The starting design is a 63-residue minibinder that lays two helices against a largely helical patch of DNA polymerase III subunit delta'. All structures and binding outcomes described here are computed predictions, and none comes from an experiment.

Target sequence: MQQQLMQAIKNDKLSHAYLFEGSNKQALKEEAISFASAIICGDDEICHTRIAAHNHSDFLIMETEEATIKKEMIEEVLHKMNQKPIEGSYKVYIIVDFDKVTTQGENSILKFLEEPPGNTIALLLTSAPNEILPTIHSRCQHISVQDRQDISLTLSGQIPVPILMTLSKLLMSEDEAISWYTEKNFGEVRSQVVNWLQTLLNGDMMGLIQVSELQSHISERVSQQIALDMVQLFLQDILYLQLNEQSVSSFPDYEVVIQRISQKITIQQSINMIEAALSAKQKLLQYVNAALVFEQMAIKIVGEVRT

Starting binder sequence: SGAKKRRKAELEKEIKKNMKITLDYADQAEANQNNGKIYSKTMKKYRKTFRYVLKLVLEYDAL

On the binder's first helix, I15 rests against target M205, while M19, T22 and L23 gather around target I299 and A26 meets target Q296. Binder E12 and E30 form salt bridges with target R306 and K283, respectively. On the second helix, M43, Y46 and F50 cover target L292, E295 and I299, and L54, V57, L58, Y60 and D61 lie along a hydrophobic patch formed by target M205, M206, L208 and I209. Throughout, residues with three-digit numbers belong to the target. Each mutant is made from, and compared with, the best design so far, called the incumbent.

With Y46→L and D61→R in the binder, predicted binding is much weaker. Y46 lies against target L292 and hydrogen-bonds to E295, whereas leucine has no hydroxyl and only grazes L292 and Q296. R61 keeps the contact with M206 and removes a negative charge near D204. The lost tyrosine is the likelier cause, although the two edits are not tested separately.

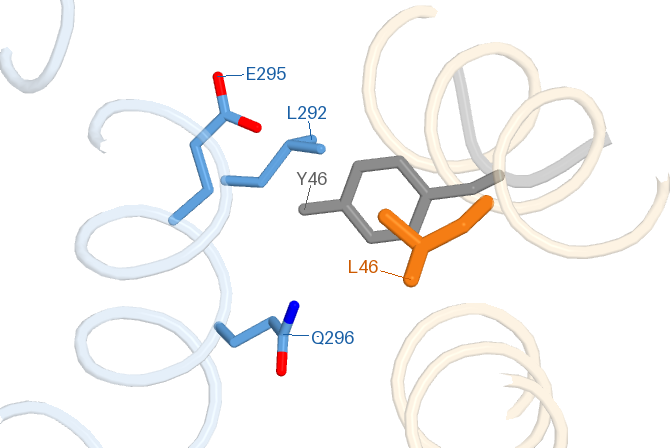
Binder Y46→L near target L292, E295 and Q296, with the old side chain in gray, the new one in orange and target residues in blue. The close-ups each come from a single predicted structure, whose polar contacts are dashed; only those that persist from model to model count as bonds in the text.

The mutant carrying I15→H and Y46→I ranks far lower than the starting design. It cannot be placed reliably on the target, so its contacts are unknown. Plausibly, a polar histidine suits M205 less well than the original isoleucine, and at position 46 isoleucine cannot supply the hydrogen bond to E295.

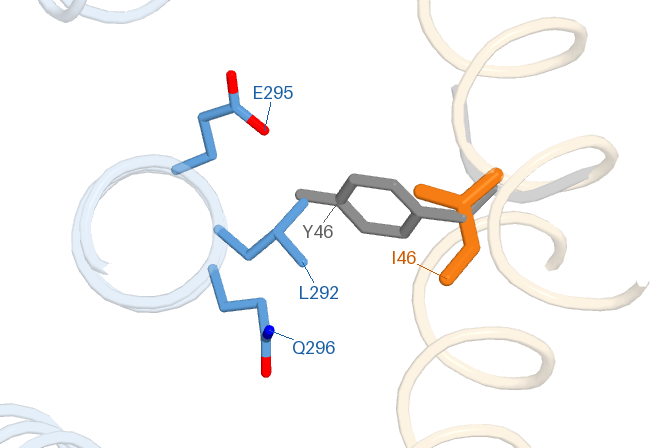
Y46→I, overlaid on the earlier design's pose, with target L292, E295 and Q296.

Combining A26→D with D61→W is predicted to impair binding severely, and again no dependable pose emerges. In the incumbent, the small A26 sits against target Q296 and D61 against M206. Partly burying a carboxylate at position 26 could be costly, but the bulky tryptophan may also contribute.

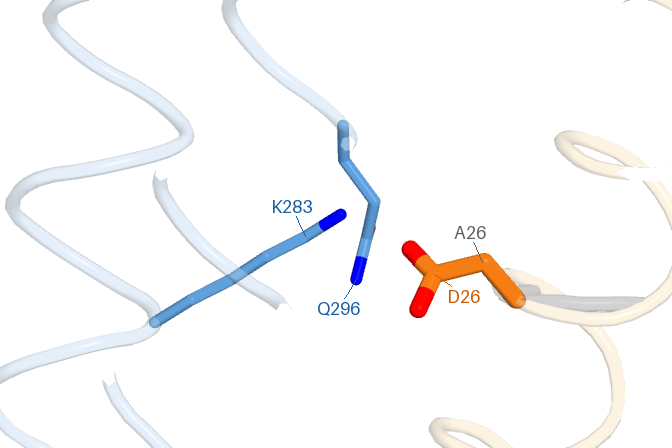
A26→D, overlaid on the earlier design's pose, with target K283 and Q296.

With E30→S and T42→I, the modelled interface improves, and this mutant becomes the incumbent. Position 30 gives up its salt bridge with target K283, and the serine settles against V288. Binder D27 now pairs with K283 and hydrogen-bonds to Q296, while A26 gains a contact with L292 as M43 slips away from it. Position 42 makes no lasting contact before or after, so the rearrangement around the shorter residue 30 is the more plausible explanation, though an indirect effect of I42 remains possible.

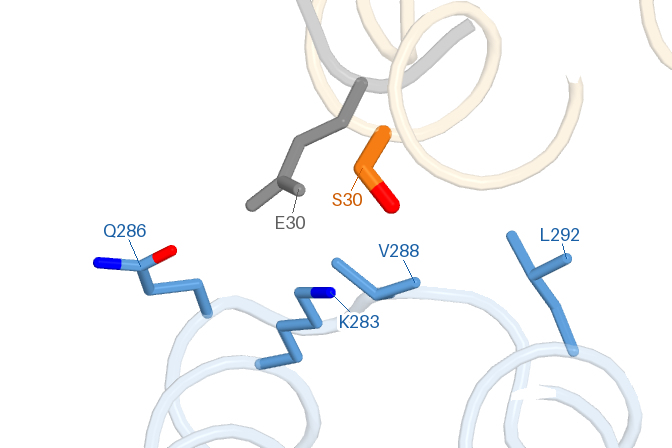
E30→S with target K283, Q286, V288 and L292.

The pair I15→T and L58→F ranks lower than the new incumbent. Threonine only brushes target M205, where isoleucine makes a full contact, and F58 keeps I209 but loses M206. Binder Y60 also leaves M205, although M19 reaches it and M43 returns to L292. Poorer coverage of the two target methionines may account for the result.

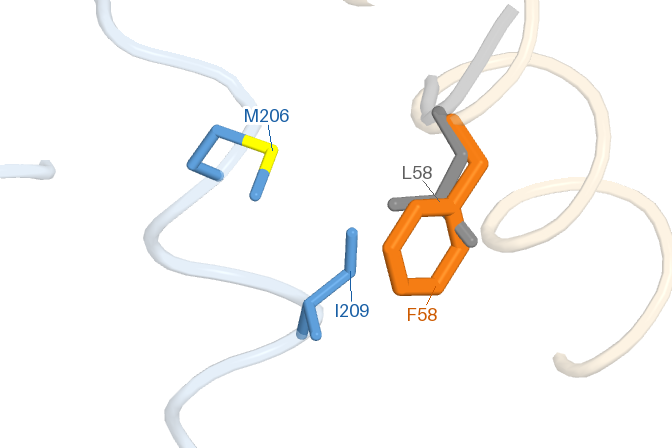
L58→F with target M206 and I209.

When V57→I accompanies D61→S, predicted binding is weaker. I57 retains target M205 and I209 but exchanges M206 for L208. Serine removes the like charge beside D204, yet hardly reaches M206. Both edits thus loosen the hold on M206, which may outweigh any relief from charge repulsion.

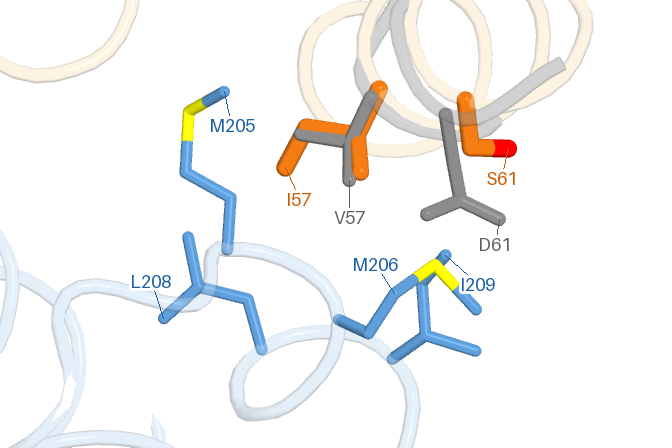
V57→I and D61→S with target M205, M206, L208 and I209.

The single edit K16→Q leaves predicted binding essentially unchanged and is not kept. The lysine only skims target R306, and the glutamine has no consistent partner, as expected of a position at the margin of the interface.

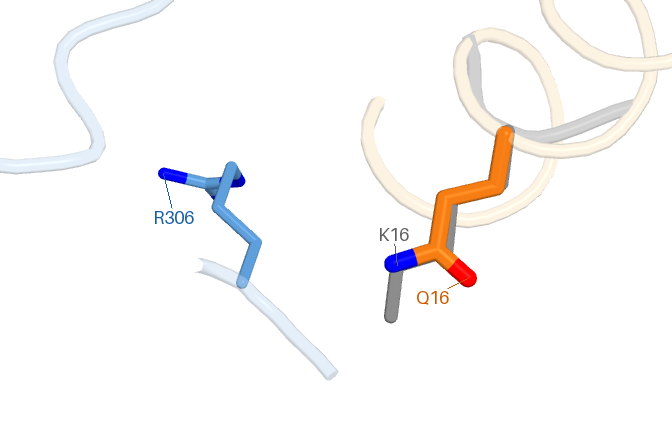
K16→Q with target R306.

With M43→V alone, the modelled interface deteriorates. Valine makes fuller contact with target L292 than the methionine does, and binder Y46 gains Q296. However, A26 loses L292, and D27 loses both its salt bridge with K283 and its hydrogen bond to Q296. The short, branched side chain appears to gain a local contact at the expense of the first helix's fit.

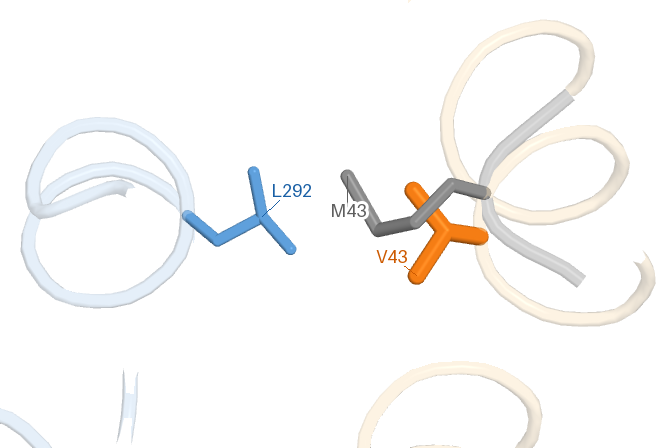
M43→V with target L292.

Introducing S30→K and Y46→N makes predicted binding far weaker. The binder shifts on the target: K30 leaves V288 to lie against Q286 and Y287, hydrogen-bonding to the former, and binder Q33 also loses V288. N46 scarcely meets L292 and has none of the tyrosine's contacts with E295. A polar side chain is probably not enough here without the reach of the ring, although the lysine may share responsibility.

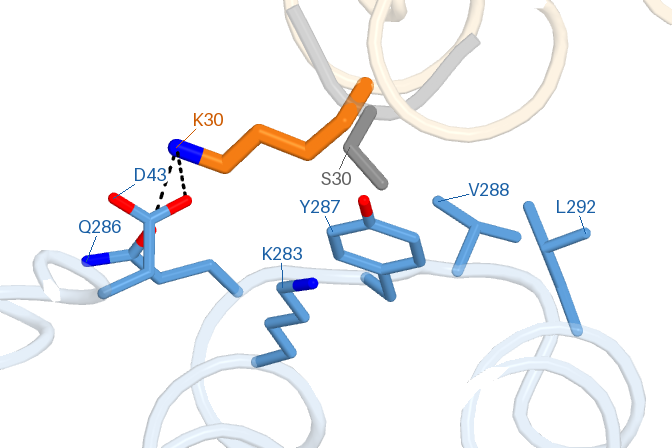
S30→K with nearby target residues, including K283, Q286, Y287 and V288.

The mutant with L23→Y and D61→Y ranks higher, and both edits are carried forward. Y23 preserves the leucine's contacts with target Q296, I299 and K300 and adds a backbone-mediated hydrogen bond with Q296. Y61 replaces a like-charge approach to D204 with a hydrogen bond, makes another to the backbone of M205, and lies against both M205 and M206. Binder M43 also regains L292. Tyrosine seems suited to these mixed polar and nonpolar surfaces, but the share of each edit is unknown.

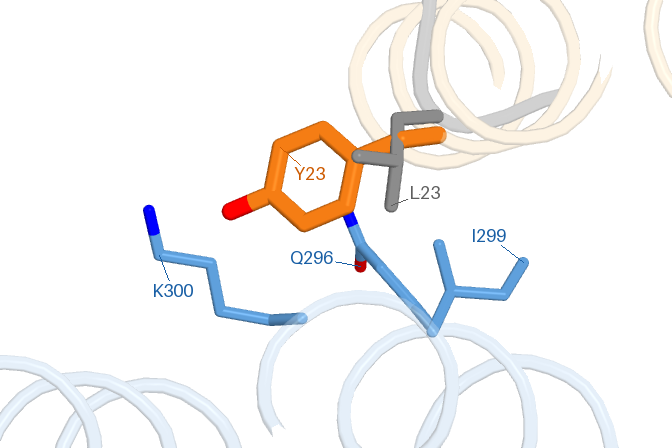
L23→Y with target Q296, I299 and K300.

Together, R47→Y and Y60→F cause the modelled interface to deteriorate sharply. In the incumbent, R47 forms a salt bridge with target E295, while Y47 makes only glancing contact with N289, A291 and E295. F60 still rests on M205. The contacts therefore point to the lost charge pair, without excluding a role for the hydroxyl of Y60.

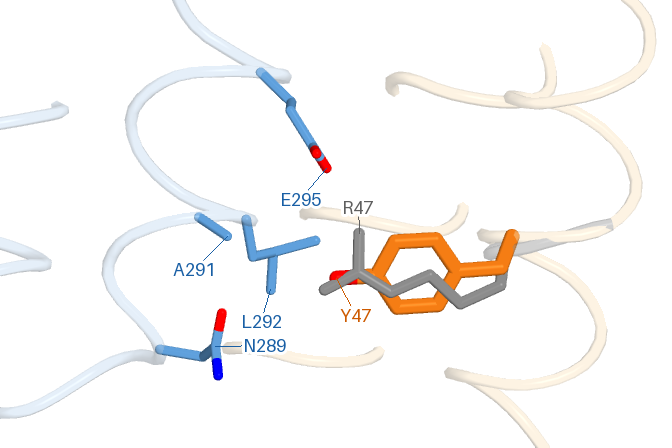
R47→Y with target N289, A291, L292 and E295.

Pairing Y23→L with A26→H gives a mutant that ranks much lower. Leucine keeps the same target neighbours but loses the hydrogen bond with Q296. Histidine retains L292 and Q296 and extends to K283, while binder D27 loses its hydrogen bond to Q296 and S30 parts from V288. The larger residue at position 26 may be displacing this stretch of helix, adding to any cost of removing the tyrosine.

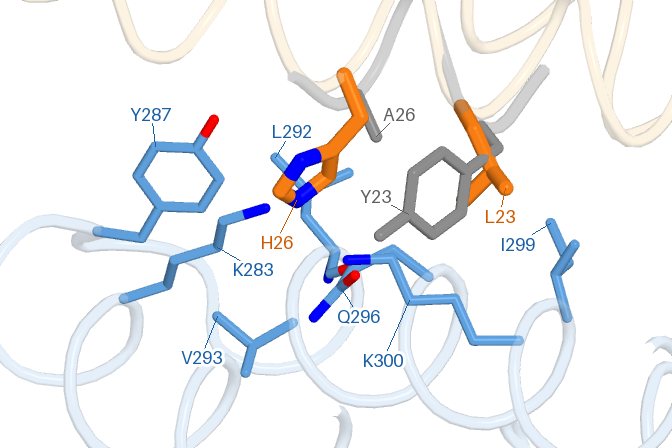
Y23→L and A26→H with target residues including K283, L292, Q296, I299 and K300.

The edits A26→V and D27→S are predicted to impair binding greatly. The mutant has no reliable placement, so only the incumbent's contacts offer clues. Valine may crowd the space that alanine occupies against target L292 and Q296, and serine cannot replace the salt bridge from D27 to K283.

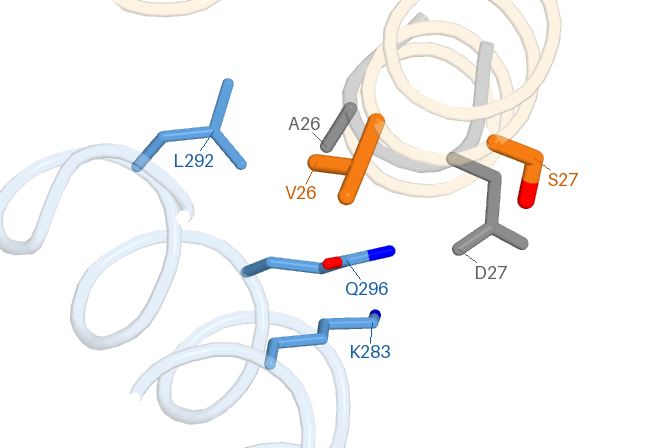
A26→V and D27→S, overlaid on the earlier design's pose, with target K283, L292 and Q296.

With L54→Q alone, predicted binding is stronger, and the edit is retained. Leucine makes nonpolar contacts with target L208 and I209. Glutamine stays against I209 and hydrogen-bonds to the backbone of L208, although binder V57 loses its contact with I209. The gain plausibly comes from satisfying a backbone polar group within an otherwise hydrophobic patch.

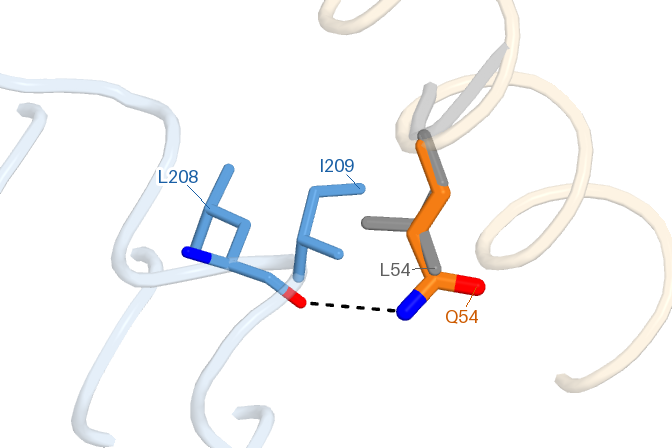
L54→Q with target L208 and I209.

The best design overall carries L23→Y, E30→S, T42→I, L54→Q and D61→Y. It ranks far higher than the starting design, and its interface is predicted with confidence.

Final binder sequence: SGAKKRRKAELEKEIKKNMKITYDYADQASANQNNGKIYSKIMKKYRKTFRYVQKLVLEYYAL

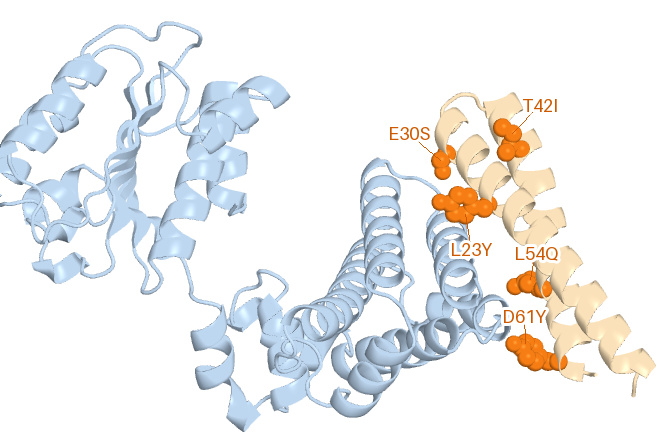
The final complex, with the target in pale blue, the binder in pale orange and the side chains that differ from the start as orange spheres.

Against this target, the predictions favor a nonpolar core with well-placed hydrogen bonds. Binder M19, T22, Y23 and F50 surround target I299, while I15, V57, L58 and Y60 cover the patch around M205 and M206. Side chains that both pack and hydrogen-bond suit the adjoining sites: glutamine at 54 for the L208 backbone, and tyrosines at 23, 46 and 61 for Q296, E295 and D204. Near target K283 and V288, the favored arrangement is a small alanine at 26, an acidic D27 and a short serine at 30. Methionine is preferred to valine at 43, and arginine appears worth keeping at 47, near E295.

The predictions argue against replacing Y46 with a shorter, non-aromatic residue, enlarging A26, or uncovering M206. Those three warnings rest on mutants with paired edits, so they are less certain than the preferences at positions 43 and 54, which single edits isolate.